Researcher: The target is the 3-isopropylmalate dehydratase small subunit from Acidithiobacillus ferrooxidans.

Target sequence: MEAFTVVEAVVAPLDRPNVDTDAIIPKQFLKTIERKGLGKHLFDAWRYLERDGKQVNNPDFVLNQPAYAGAQILLARENFGCGSSREHAPWALADYGFRAVIAPSFADIFANNCVQNGILLVRLPMDVVDHLFHEVAANPGYRLRIDLPAQEVQTMGDSRYAFPMDAGHKHKLMHGLDDIQLTLQRDNAIRVYEARRRQTAPWLFRD

Starting nanobody, numbered sequentially along the chain: DVQLQASGGGSVQAGGSLRLSCVASQNIFSGNTAGWYRQVPGSQRERVALIGRSYISYAGSVEGRFTISRDNAKNSIYLQMNNLKPEDSAVYYCRAYAFFLYWGQGTQVTVSS

A model of the two together, with the target as the first chain:
Amino acid sequence: MEAFTVVEAVVAPLDRPNVDTDAIIPKQFLKTIERKGLGKHLFDAWRYLERDGKQVNNPDFVLNQPAYAGAQILLARENFGCGSSREHAPWALADYGFRAVIAPSFADIFANNCVQNGILLVRLPMDVVDHLFHEVAANPGYRLRIDLPAQEVQTMGDSRYAFPMDAGHKHKLMHGLDDIQLTLQRDNAIRVYEARRRQTAPWLFRD
Amino acid sequence: DVQLQASGGGSVQAGGSLRLSCVASQNIFSGNTAGWYRQVPGSQRERVALIGRSYISYAGSVEGRFTISRDNAKNSIYLQMNNLKPEDSAVYYCRAYAFFLYWGQGTQVTVSS
Repeated sequence: MEAFTVVEAVVAPLDRPNVDTDAIIPKQFLKTIERKGLGKHLFDAWRYLERDGKQVNNPDFVLNQPAYAGAQILLARENFGCGSSREHAPWALADYGFRAVIAPSFADIFANNCVQNGILLVRLPMDVVDHLFHEVAANPGYRLRIDLPAQEVQTMGDSRYAFPMDAGHKHKLMHGLDDIQLTLQRDNAIRVYEARRRQTAPWLFRD
Repeated sequence: DVQLQASGGGSVQAGGSLRLSCVASQNIFSGNTAGWYRQVPGSQRERVALIGRSYISYAGSVEGRFTISRDNAKNSIYLQMNNLKPEDSAVYYCRAYAFFLYWGQGTQVTVSS
């Protein structure tokens, strides 16, 4: 998965608390084991309307607005990712193109799943999040700079907001590592060591 | 469906005042960002004023003359416009920002010199 260091991107505002995993990715899409293509189902129930038996974009939904095209940062209210645990929720967010979610709070299980999938969750105080919603509304196409090494969000007006981060989660995100890739890195180091030993001590590797 | 009903437009002489109202059919202003925009034919809509949970902002051209307010009990936002100038003439729109973005129908404001 892609390493997270600095992301500067358009912010899409989802001004609603208690956005649950059913809203993020409806349960009819949970049978797939593939991550690619899930992004087209992100927020499916809000993103699409049915007209004359055909699925069409809901022009009132925030993600269908041209001002937020290419957004990589989602701005949400409290308790984002609540409800049942769903690995497909971070998969849908990532496949759509989001790199980070900013909110006052997140459900714990959702937060753990996001780290494994390279999605940075930025927790900021409620009044700061409210201010950011105001800035996004005032300036369509508003961008933020998220600096994970520094653990800061920078606004276009040069305000800086520090955010907390677990050291282990920070390490995984900064290096683009999941548990499988960590295992492969150690396995490669073992192979390099064994190859070196075969050159210097070949009698240990007879047959 | 959510409907926004904007009213209070009209004609006024320069230096005069008008008060715009926007009533929502549902409770969508409480806790959300809402605001007023205006448009002159041939131009893009421009932000006039925004009200959030704890923040209010204005376009520089109207600051000190216009005041936005919200009455959550009436599902309404208001724009008090004082010391009006001919350049304030436009169609004024209200907007609610939730996870859906809603617009009201416009109300015409005409300021004569």

Modeller: All the structures and binding effects we discuss are computed, not measured.

Researcher: Might the binder's L50Y mutant be expected to bind the target more poorly?

Modeller: Yes, far poorer binding is expected. In CDR2, L50 rests against the target's helical A137 and A138, whereas the tyrosine mutant cannot be placed reliably. Those alanines probably let the binder come so close that a bulky ring has no room. The starting design remains our baseline.

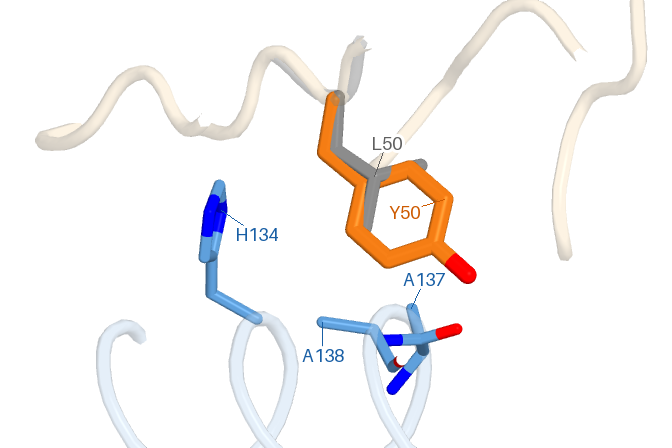
L50Y laid onto the starting pose near target H134, A137 and A138, with the old side chain gray, the new one orange and target residues blue. Throughout, dashed lines are the polar contacts of just the one model drawn; the text goes by what most predictions agree on, which may be fewer bonds.

Researcher: Does Y97L, in CDR3, leave the binder's affinity intact?

Modeller: Yes, predicted affinity is intact. Y97 touches the target's A137 and hydrogen-bonds to its backbone, while leucine only grazes target D15. That hydrogen bond therefore seems dispensable, but with nothing gained we keep tyrosine.

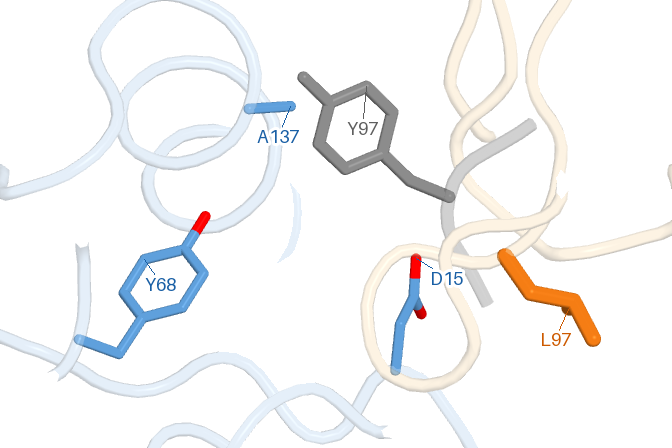
Y97L with target D15, Y68 and A137.

Researcher: True or false: F100L strengthens binding to the target.

Modeller: False; predicted binding is essentially unchanged. CDR3's F100 lies against target W46, D60 and F61, and leucine keeps only the last two. Meanwhile, target H134 trades a hydrogen bond with binder S57 for bonds to the backbone of G52 and Y55, which may compensate. F100 stays.

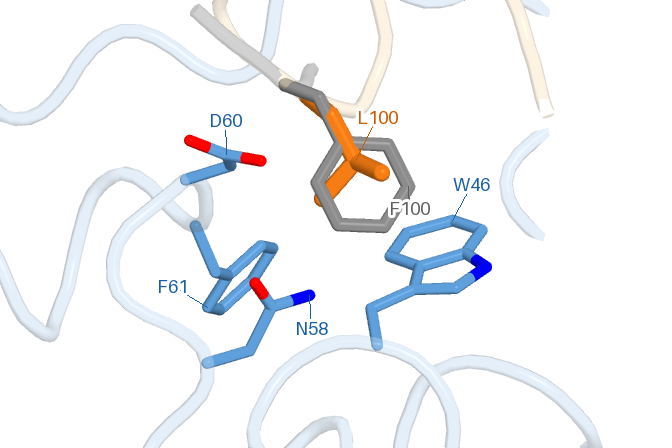
F100L with target W46, N58, D60 and F61.

Researcher: For L50Y+F100I, which way does binding move, if at all?

Modeller: Sharply downward, by prediction. With no dependable pose, neither L50's contacts with the target's alanines nor F100's aromatic contacts have a clear replacement. L50Y alone does similar damage, so we learn little about isoleucine at 100. Neither is kept.

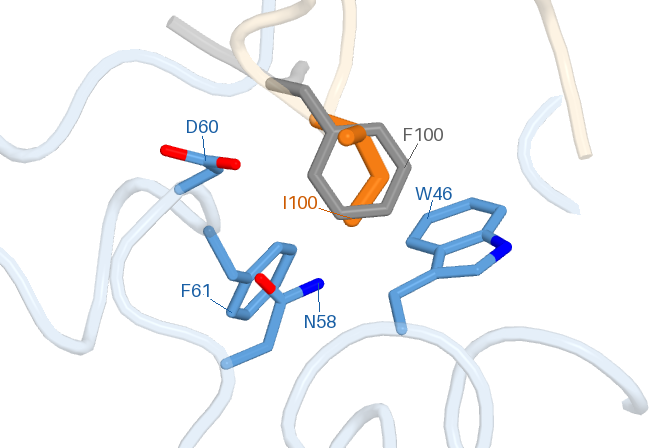
F100I with target W46, N58, D60 and F61.

Researcher: Does Y55F+Y97I undermine what the baseline already does well?

Modeller: Yes, it is predicted to weaken binding. CDR2's Y55 lies along target D130, H131 and H134, and Y97 bonds to target A137. The mutant removes both hydroxyls and puts a branched side chain at 97, but its placement is too uncertain to show which matters. The baseline stands.

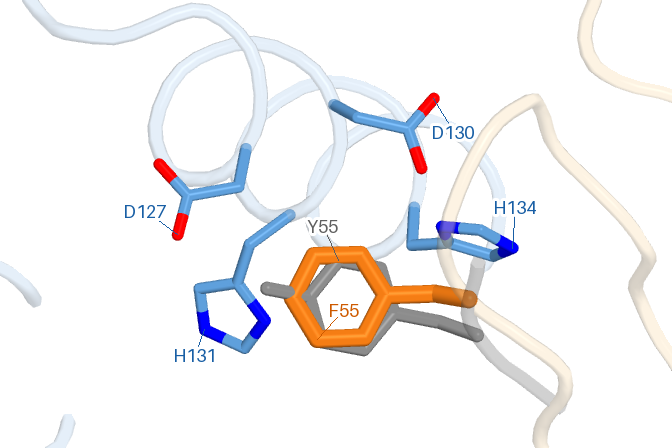
Y55F with target D127, D130, H131 and H134.

Researcher: Is S57G+A98S likely to make the binder stickier?

Modeller: Yes, it is expected to be stickier. In CDR2, glycine gives up S57's hydrogen bond to target H134 and only brushes that residue. In CDR3, S98 skims target P13 as well as the D15 that alanine grazed.

The new hydrogen bonds appear elsewhere: binder T33 to target D15, Y55's backbone to target D130, and F99's backbone to that of target V62. The loops may be settling more snugly, though neither substitution can be credited alone. This becomes the baseline.

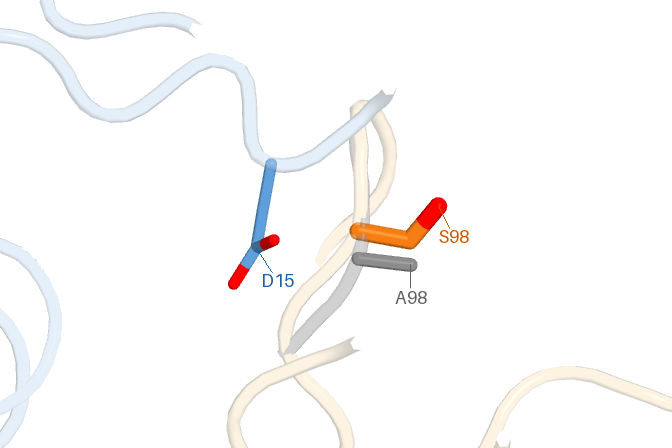
A98S with target D15.

Researcher: Should we expect poorer binding from R53S, in CDR2?

Modeller: Yes, the predicted loss is large. R53 sits near the target's R77, a like charge, but it also lies against R77 and D130, forms a salt bridge with E78 and bonds to D130 through its backbone. With serine, no trustworthy pose emerges. Arginine's reach and its pairing with E78 apparently outweigh any repulsion, so it stays.

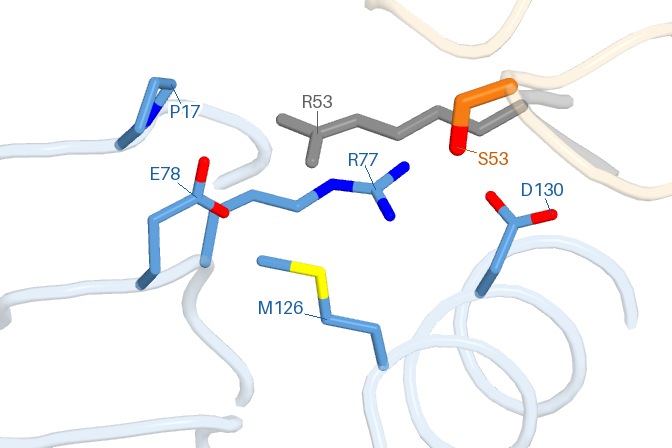
R53S with target P17, R77, E78, M126 and D130.

Researcher: Does affinity survive S54Y+F99L intact?

Modeller: Predicted affinity actually increases. In CDR2, Y54 gives up serine's side-chain hydrogen bond to target D130, keeps the backbone one, and spreads over target M126, D127 and D130. In CDR3, L99 retains phenylalanine's contacts with target L14, R16 and W46 and the backbone bond to V62, and adds F61. Binder R53 stops leaning on target R77.

Broader surface contact could explain the gain, but the two contributions cannot be separated. Both join the baseline.

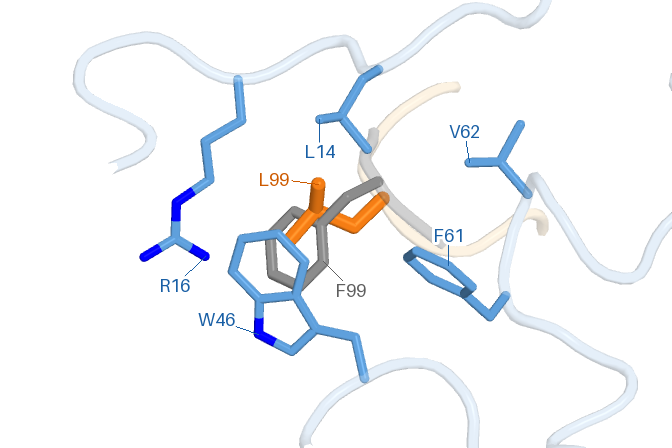
F99L with target L14, R16, W46, F61 and V62.

Researcher: True or false: G57H strengthens binding.

Modeller: False; modelled binding gets much weaker. Histidine presses against target H134, which glycine hardly reaches, so more contact does not mean a better design. The contacts alone don't explain the drop; the position may need a small residue or glycine's backbone freedom. G57 is retained.

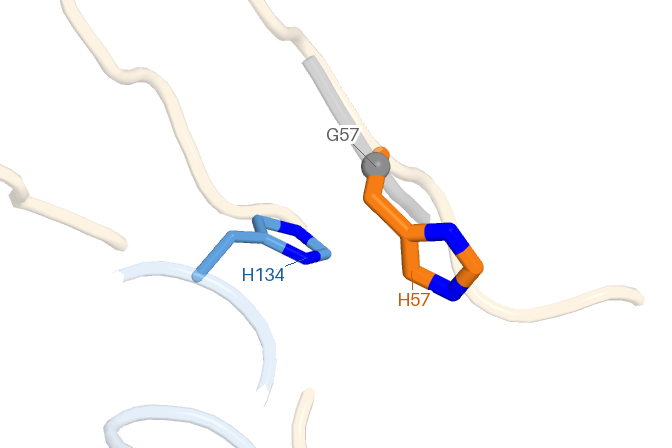
G57H with target H134.

Researcher: In which direction, if any, does Y97F shift binding?

Modeller: Upward: predicted binding improves. Removing the hydroxyl ends the hydrogen bond to target A137's backbone, but the ring still meets A137 and now also target D15. As with leucine earlier, the bond seems unnecessary, and a nonpolar ring may simply sit more comfortably. F97 enters the baseline.

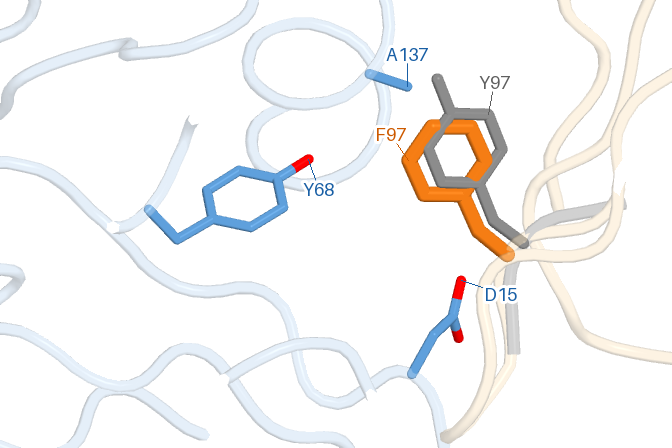
Y97F with target D15, Y68 and A137.

Researcher: Does L99I undermine the baseline's hold on the target?

Modeller: No, it is predicted to build on it. Isoleucine keeps the contacts with target L14, R16 and W46 and the backbone bond to V62, while losing F61. Next door, binder S98 gains a backbone-to-backbone hydrogen bond with target D15, and Y55's packing shifts from target D127 and D130 to H134. Branching close to the main chain may favor a loop shape suited to backbone pairing. We carry I99 forward.

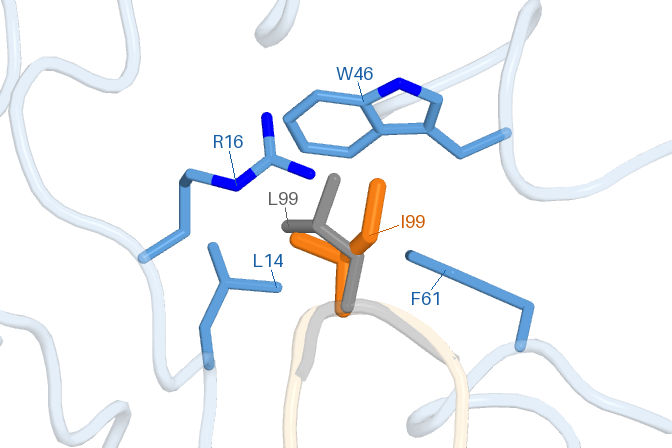
L99I with target L14, R16, W46 and F61.

Researcher: Is Y55L likely to make the binder stickier?

Modeller: No, binding is likely unchanged in the prediction. Like tyrosine, leucine covers target H131 and H134 and bonds to D130 through its backbone, so a ring seems optional. A hydrogen bond from the binder's framework R47 to target H134 disappears at no evident cost. We stay with Y55.

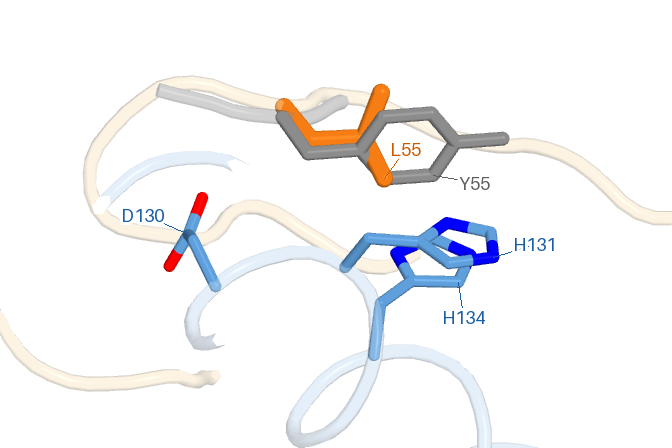
Y55L with target D130, H131 and H134.

Researcher: Might Y55K be expected to bind more poorly?

Modeller: Yes, poorer binding is expected. Lysine keeps the backbone bond to target D130 and both touches and hydrogen-bonds to H131, but it leaves H134. The binder's R47 loses its bond to H134 too, although that is tolerated in Y55L. A flexible, charged side chain is probably a poorer cover for the two histidines. It is not adopted.

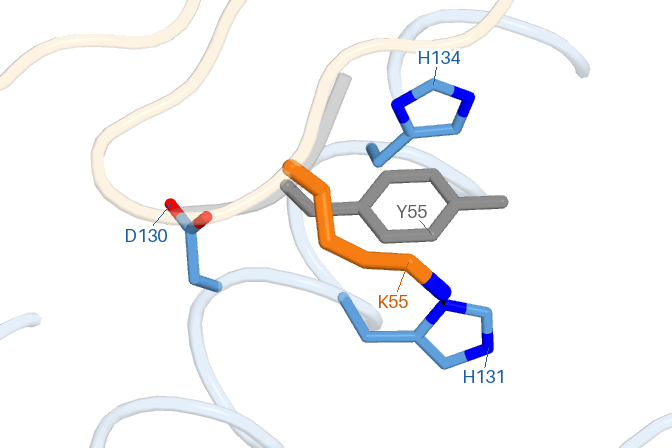
Y55K with target D130, H131 and H134.

Researcher: Does Y55I leave affinity intact?

Modeller: Yes, computed affinity holds. Isoleucine reproduces tyrosine's contacts with target H131 and H134 and the backbone bond to D130. Together with leucine and lysine, it suggests that covering both histidines matters more than exact shape. The baseline keeps tyrosine.

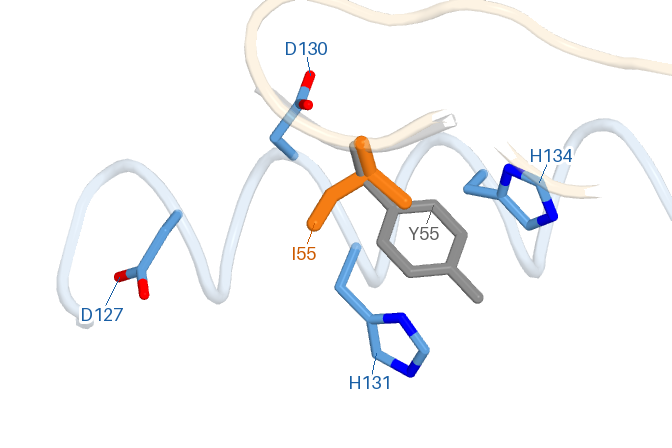
Y55I with target D127, D130, H131 and H134.

Researcher: True or false: S98D strengthens binding.

Modeller: False; essentially no change is predicted. Aspartate forms a salt bridge with target R16, but serine's backbone bond to target D15 is gone. The exchange looks even, perhaps also because D15's negative charge is nearby. S98 stays.

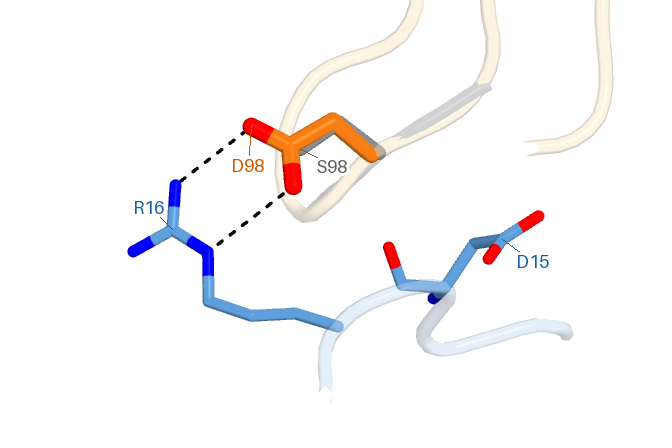
S98D with target D15 and R16.

Researcher: For F97L, what is the direction of any change in binding?

Modeller: The prediction moves neither way. In the current baseline, F97 lies against target P13 and A137, while leucine meets P13 and D15. Binder T33 and S98 each lose a hydrogen bond to D15, and the contacts don't show why that costs so little. A smaller hydrophobic residue seems acceptable, but F97 remains.

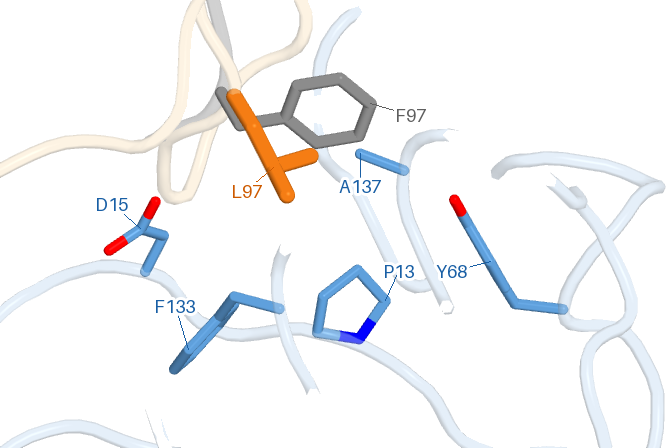
F97L with target P13, D15, Y68, F133 and A137.

Researcher: Does Y102T, in CDR3, undermine what the baseline does well?

Modeller: Yes, weaker binding is predicted. Neither residue makes lasting contact with the target, yet binder R47 loses its bond to target H134, and S98 its backbone bond to target D15. Other mutants tolerate each loss separately, so the cause is uncertain; Y102 may support the loop's shape. We keep it.

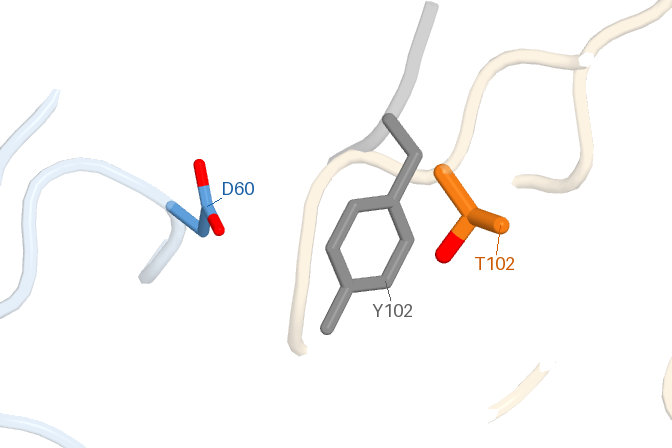
Y102T with target D60.

Researcher: Is G31Y+F97R likely to make the binder stickier?

Modeller: No, it is expected to be far less sticky. In CDR1, G31 only skims target D15 and R77, while tyrosine reaches target P17. R97 keeps phenylalanine's contact with target P13, loses A137 and hydrogen-bonds to Y68.

Elsewhere, binder Y55 gains contact with target D130 and S98 a bond to D15's backbone, but R47 loses its bond to target H134 and L101 its contact with V62. Either a charge at 97 or bulk at 31 could be responsible. Neither is carried forward.

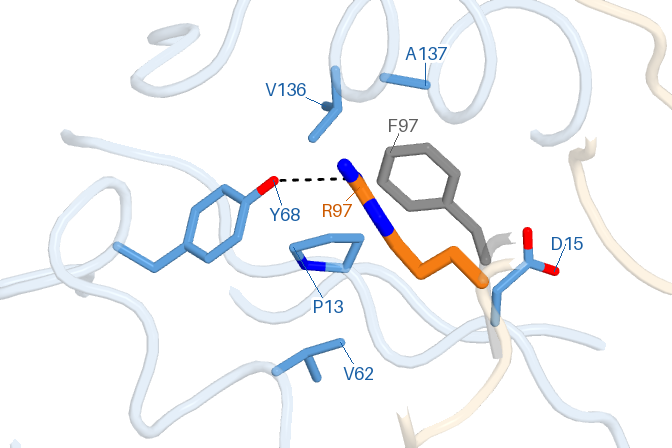
F97R with target P13, D15, V62, Y68, V136 and A137.

Researcher: Which design comes out best overall?

Modeller: The baseline established by L99I, which differs from the start by S54Y+S57G+Y97F+A98S+F99I. It is predicted to bind far better than the starting design, and its interface is modelled with confidence.

Its sequence: DVQLQASGGGSVQAGGSLRLSCVASQNIFSGNTAGWYRQVPGSQRERVALIGRYYIGYAGSVEGRFTISRDNAKNSIYLQMNNLKPEDSAVYYCRAFSIFLYWGQGTQVTVSS

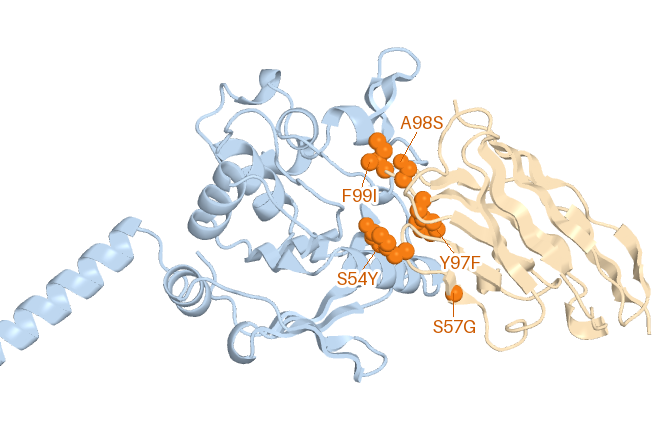
The whole final complex, with the target pale blue, the binder pale orange and side chains that differ from the start as orange spheres.

Researcher: What does this target want from a binder?

Modeller: The predictions favor a grip on two areas. Along the target's helical surface from M126 to A138, they favor a compact hydrophobic L50 against H134 and the alanines, and a long, positive R53 reaching E78. Binder positions 53 to 55 all bond to target D130 through their backbones. Position 55 takes tyrosine, leucine or isoleucine over the two histidines. Y54 and G57 belong to the favored design, though each arrives with a partner substitution. Framework Y37 and R47 add hydrogen bonds to target A137 and H134.

In CDR3, the predictions favor hydrophobic side chains on a backbone that pairs with the target's loops. That means phenylalanine or leucine at 97 near target P13, isoleucine at 99 against L14, R16 and W46, and phenylalanine at 100 by W46 and F61, where leucine is tolerated in the starting design. The backbones of binder S98, I99 and L101 bond to target D15, V62 and D60, respectively, and Y102 seems to help indirectly.

They disfavor tyrosine at 50, serine at 53, lysine at 55, histidine at 57 and threonine at 102, as well as the pairs Y55F+Y97I and G31Y+F97R. An added side-chain hydrogen bond or salt bridge is no guarantee of better predicted binding; close fit and backbone pairing appear to be the better guides.